The target is a DUF2141 domain-containing protein from Ignavibacteria.

Target sequence: MGSISIKITGFSNDIGDCRFAIDNSEDVYESDDSVYIGKVLPIINNEVILKIDSLEYGYYAIKVFHDENSDGEIDTNFLGIPTEDYGYSNDASGWFGPPSWESAKFLLDRQDMSVEIIVD

Starting minibinder sequence: QYPGANGGGPVAFARSVLENVRKLSPKQQVETLQGLIAFVENAPPESEEDHQQVLAMFRDELAAAKKAYKKQAQ

Predicted structure:
Amino acid sequence: MGSISIKITGFSNDIGDCRFAIDNSEDVYESDDSVYIGKVLPIINNEVILKIDSLEYGYYAIKVFHDENSDGEIDTNFLGIPTEDYGYSNDASGWFGPPSWESAKFLLDRQDMSVEIIVD
Amino acid sequence: QYPGANGGGPVAFARSVLENVRKLSPKQQVETLQGLIAFVENAPPESEEDHQQVLAMFRDELAAAKKAYKKQAQ
Repeated sequence: MGSISIKITGFSNDIGDCRFAIDNSEDVYESDDSVYIGKVLPIINNEVILKIDSLEYGYYAIKVFHDENSDGEIDTNFLGIPTEDYGYSNDASGWFGPPSWESAKFLLDRQDMSVEIIVD
Repeated sequence: QYPGANGGGPVAFARSVLENVRKLSPKQQVETLQGLIAFVENAPPESEEDHQQVLAMFRDELAAAKKAYKKQAQ
């Protein structure tokens, strides 16, 4: 069992919410409709800080986005390309579309670890 | 509620983009596809195979959209 302390920075403002998801497998990460643990968090001074306890050791990936209008969805243009700020663990980015599980995943193998995510 | 985006890869994402492009008028399809091709041409891809496949998909769609636009303009 381990804990992950997460600091999310780079928000342009504190309006709306931070939508946070952590996934514990490639299948969950690539699904449209499921997350392992999801949270809706207030943005305070352009950042979000949280800790998740009681996690099994293993691989995880984190994705976040700035939900400025609080509608629960990442805003996209009519093509489905995101127009809101977002971020992934490992500062992962895809050249076209969302980054892969392999690029975003990290290993929890200790009782306490820290992860920083920058949205843009 | 949670983020809805997934990691289906760039070819799968391109298919999804094209489904939305096909809802546009032929003129809008031409303009949109020209912009998408320029964007993909300038992107630093992780896979050359996927990069070339996405370009081929968009270029084929552009050719079809141009034919439809010329026919509509007559």

Every structure and every effect on binding described here is a computed prediction, not a measurement.

## Trial 1: N6S + V17A + T32P

N6S + V17A + T32P comes out behind the parent in the prediction, the parent being the best design so far, here the starting one. In the parent, the binder's loop residue N6 rests against the target's E30, while V17 in helix 1 and T32 in helix 2 meet the target's L79. The variant cannot be placed reliably on the target. Alanine may cover the leucine less well, and proline may disturb the helix, but these effects cannot be separated.

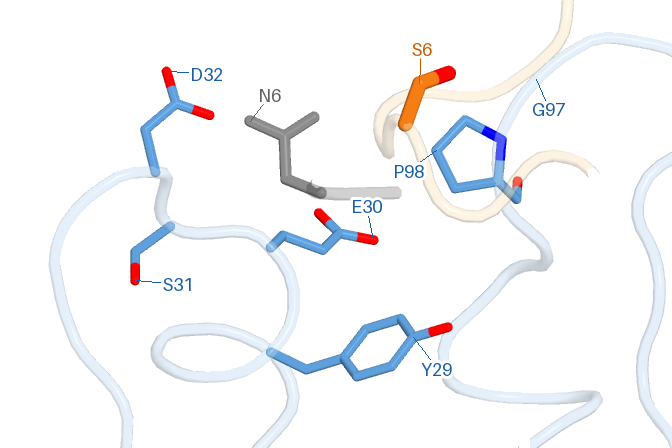
N6S, with the variant overlaid on the parent's pose, showing the old side chain in gray, the new in orange, and target residues including Y29, E30 and D32 in blue. Dashes in these pictures mark polar contacts in a single prediction; the text goes by what most predictions agree on, which may be fewer bonds.

## Trial 2: A73Q

A73Q comes out about level with the parent and is not kept. Neither alanine nor glutamine at this helix 3 position stays in contact with the target. The backbone of the binder's G8 gains a hydrogen bond to the target's E30, without evident benefit.

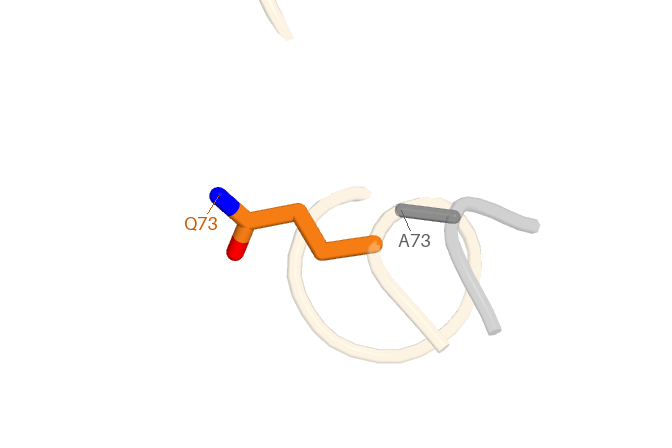
A73Q, with no target residue near enough to draw.

## Trial 3: Q53R

With Q53R the prediction is essentially unchanged, so the parent stays. This helix 3 side chain makes no lasting contact with the target, whether neutral or positive. A backbone hydrogen bond appears between the binder's G7 and the target's E30, showing again that a new contact need not mean a better design.

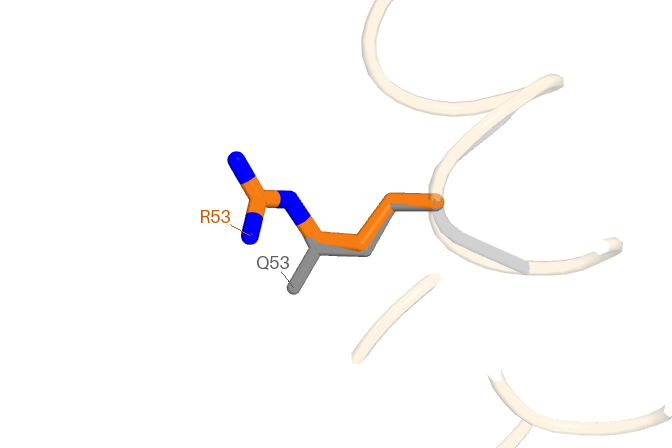
Q53R, with the parent overlaid on the new pose and no target residue within drawing range.

## Trial 4: L24F + L36R

The prediction puts L24F + L36R behind the parent. The binder's L24, in a loop, and L36, in helix 2, lie against the target's F78 and L79 respectively, and the variant has no dependable pose. A charged arginine plausibly suits this hydrophobic patch poorly, although the bulkier phenylalanine could also contribute.

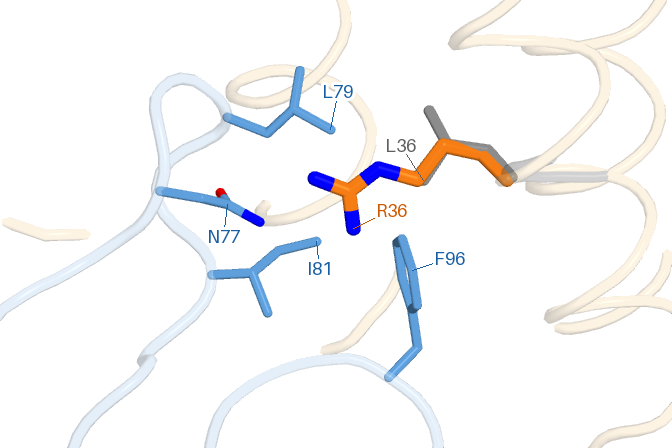
L36R overlaid on the parent's pose, near the target's N77, L79, I81 and F96.

## Trial 5: Y2F + F13I + F39N

Y2F + F13I + F39N comes out behind. In the parent, Y2 in the N-terminal loop touches the target's V35, F13 in helix 1 covers the target's I81, F96 and G97, and F39 in helix 2 also meets that F96. No reliable arrangement emerges for the variant. Removing aromatic rings from around the target's F96, and putting a polar amide there, is a likely cost, though no edit is isolated.

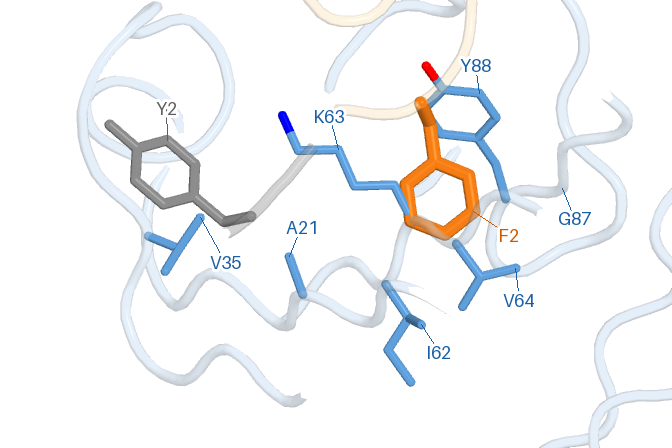
Y2F overlaid on the parent's pose, with target residues including A21, V35, K63 and Y88.

## Trial 6: Y2F + F39M

Y2F + F39M finishes roughly even with the parent and is not carried forward. The binder's F2 leaves the target's V35 for strand residues R19 to A21 and K63 to F65. Its neighbor P3 gains contact with the target's Y86 and a backbone hydrogen bond to the target's Y88.

The binder's M39 still meets the target's F96, suggesting that a flexible hydrophobic chain can stand in for the ring. Because Y2F is tolerated here, suspicion for trial 5 shifts toward F13I or F39N.

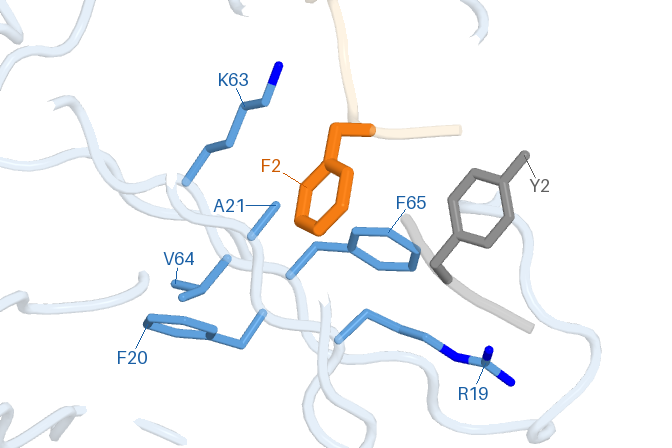
Y2F, with the parent overlaid on the new pose, beside the target's R19 to A21 and K63 to F65.

## Trial 7: G4E + S16R

G4E + S16R comes out ahead in the prediction and becomes the parent. Neither original residue has a steady partner on the target. Now E4, in the binder's N-terminal loop, forms a salt bridge with the target's R19 and leans on its A21, while R16 in helix 1 forms one with the target's D32. The binder's G7 also gains a backbone hydrogen bond to that aspartate, and F13 reaches the target's P98.

Pairing opposite charges probably explains the gain, but each edit's share is unknown.

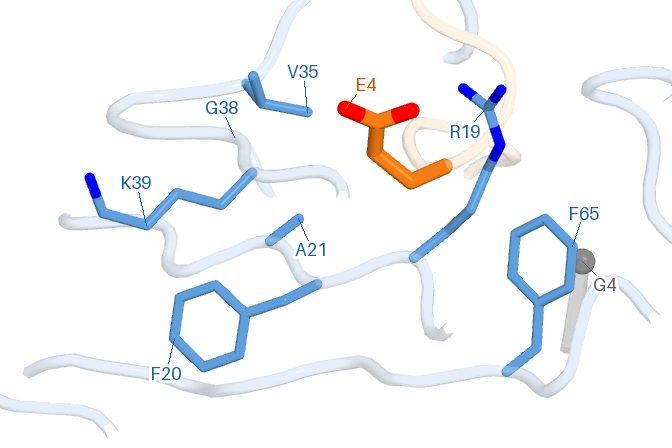
G4E, with the parent overlaid on the new pose, among target residues including R19, F20 and A21.

## Trial 8: A43N

A43N falls far behind the new parent. The binder's A43 sits in a loop against the target's W95, and with asparagine there the complex can no longer be modelled with confidence. This single edit suggests that a small nonpolar group fits against the tryptophan ring where a larger, polar one does not.

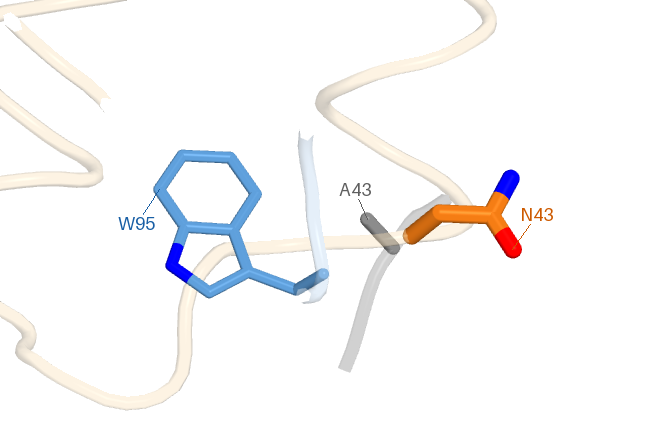
A43N overlaid on the parent's pose, beside the target's W95.

## Trial 9: P10I + P45T

For P10I + P45T, the variant comes out behind. The binder's P10 in helix 1 touches the target's W95 and S100, and its loop residue P45 touches the same tryptophan. The variant's placement is too uncertain to give new contacts. Proline both offers a nonpolar ring and restrains the backbone, so either property may be missed, at either position.

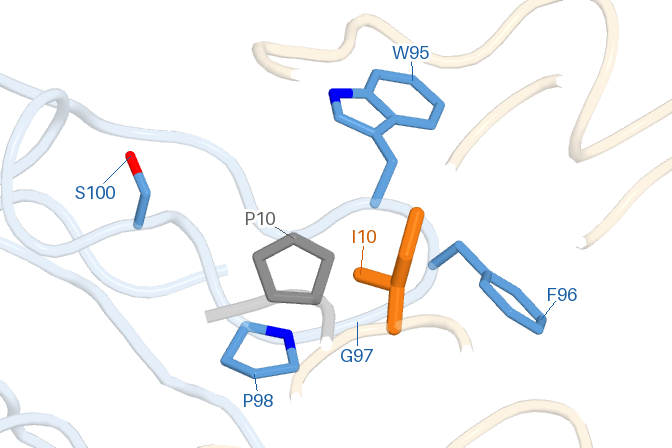
P10I, with the target's W95, F96, G97, P98 and S100.

## Trial 10: A38V

A38V moves ahead in the prediction and is carried forward. This helix 2 position has no persistent contact with the target before or after the edit, so the contacts do not explain the gain.

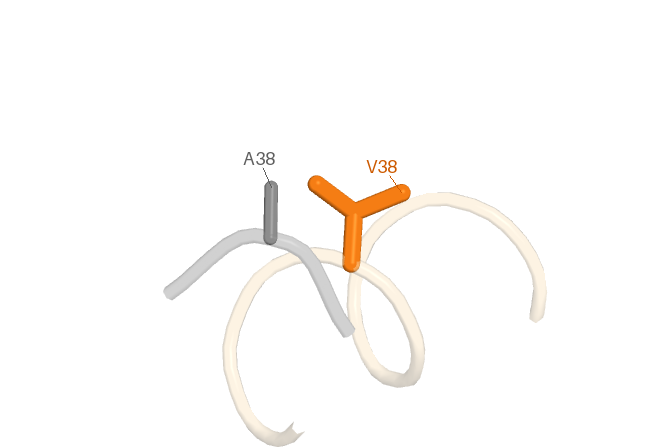
A38V, with no target residue close enough to show.

## Trial 11: P3E

The prediction places P3E far behind. In the parent, loop residue P3 nestles against the target's R19 and G72, whereas the variant finds no trustworthy pose. A nearby arginine is evidently not enough to make glutamate useful. The loop may depend on proline's shape and stiffness, or tolerate another negative charge beside its own E4 poorly.

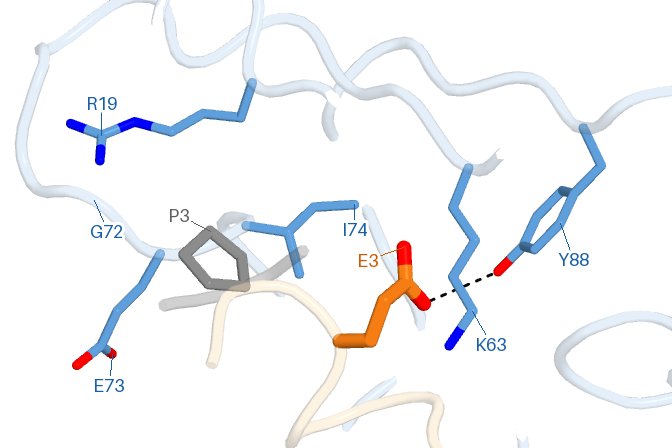
P3E, among target residues including R19, G72, E73 and I74.

## Trial 12: A73Q

A73Q, made this time on the current parent, comes out about even and is set aside. As in trial 2, neither side chain engages the target from this end of helix 3.

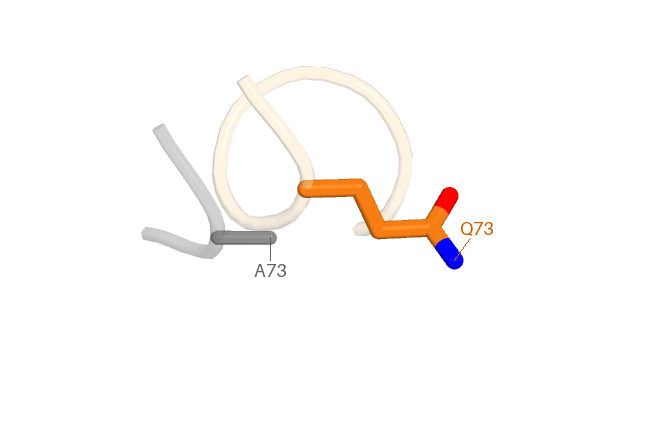
A73Q, with the target too distant to draw.

## Trial 13: E4K + A43P

E4K + A43P lands far behind in the prediction. In the parent, E4 makes a salt bridge with the target's R19 and A43 touches the target's W95; the variant cannot be positioned reliably. Lysine would put a positive charge beside the arginine, and proline could reshape the loop at a position already sensitive in trial 8. Either or both may be responsible.

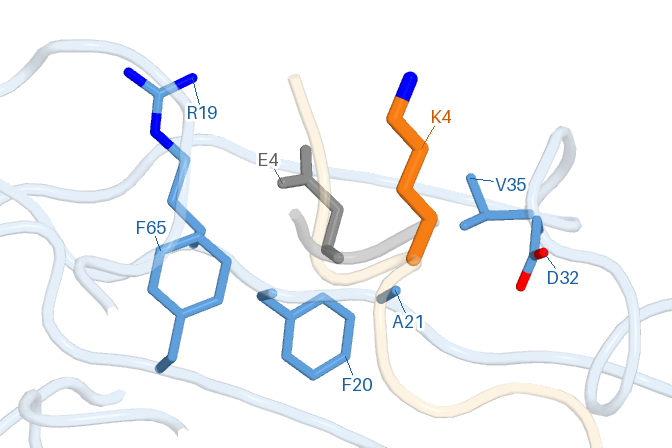
E4K, near target residues including R19, A21 and D32.

## Trial 14: Q28E

Q28E comes out ahead and joins the parent. Neither residue at this helix 2 position holds a contact with the target, but the binder's N-terminal loop changes partners. Its Y2 gains contact with the target's V35, its N6 meets the target's F65, and a backbone hydrogen bond to the target's K63 passes from N6 to A5. The contacts do not show how the edit would cause these shifts, or whether they account for the gain.

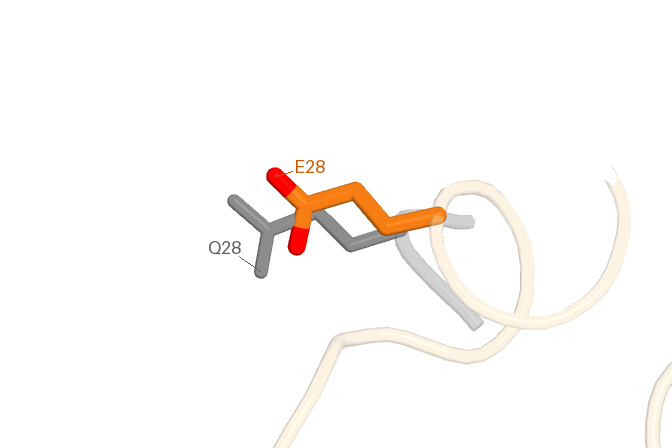
Q28E, with no target residue in drawing range.

## Trial 15: E46S

With E46S, the design drops behind the parent. The binder's loop residue E46 lies along the target's W95 and hydrogen-bonds to its S100 and S103. Serine only grazes the tryptophan and makes neither bond, probably because it is too short. The binder also loses the hydrogen bond from R15 to the backbone of the target's E30, and the contact of V40 with the target's W95.

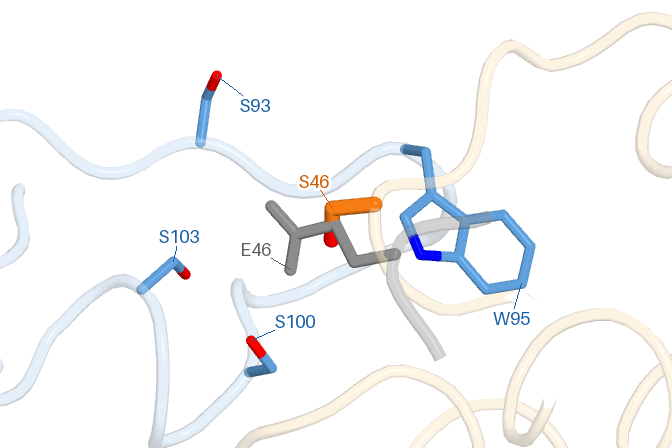
E46S, with the target's S93, W95, S100 and S103.

## Trial 16: S25K + P44R + Q53R

S25K + P44R + Q53R comes out ahead in the prediction and is kept. Binder positions 25, in a loop, and 53, in helix 3, have no steady target contact before or after, and loop position 44 only brushes the target's W95 either way. The binder's V17 and V40 even lose their contacts with the target's L79 and W95, respectively.

The contacts therefore leave this gain unexplained. All three edits add positive charge, and Q53R alone makes little difference on an earlier parent, but none can be singled out.

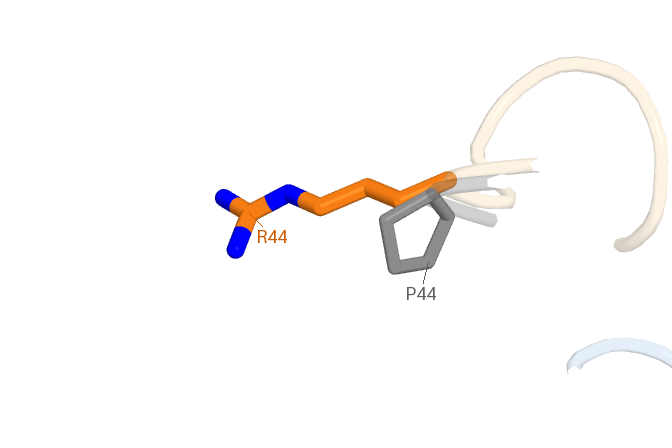
P44R, with no target residue near enough to include.

## The best design and what the target wants

The design from trial 16 is the overall best, far ahead of the start in the prediction and with a confidently modelled interface. It carries G4E + S16R + S25K + Q28E + A38V + P44R + Q53R.

Final sequence: QYPEANGGGPVAFARRVLENVRKLKPKEQVETLQGLIVFVENARPESEEDHQRVLAMFRDELAAAKKAYKKQAQ

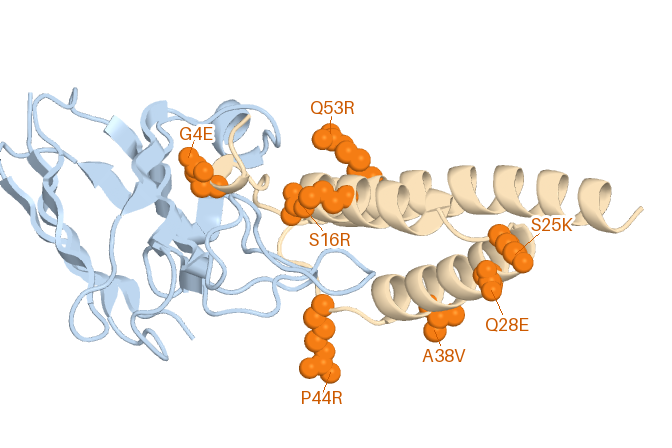
The whole final complex, with the target in pale blue, the binder in pale orange and side chains that differ from the start as orange spheres.

The predictions favor a largely hydrophobic cradle for the target's W95 and F96. The binder's F13, F39, V40 and F58 surround the phenylalanine, its A43, P45, E46 and H51 meet the tryptophan, and its P10 and V54 touch both. Small, nonpolar alanine is favored at 43, and at 46 a side chain long enough to hydrogen-bond to the target's serines. Methionine appears acceptable at 39.

Beside this cradle, they favor complementary charges, supported as a pair: an acid at binder position 4 for the target's R19, and a base at 16 for the target's D32. The binder's N-terminal loop adds backbone hydrogen bonds, fares better with proline at 3, and seems to accept either tyrosine or phenylalanine at 2.

The clearest edits to avoid are P3E, A43N and E46S. Less certainly, because they come from combined edits, the predictions disfavor reversing the charge at 4, replacing the prolines at 10 and 45, and putting polar or charged groups against the target's L79 and F96.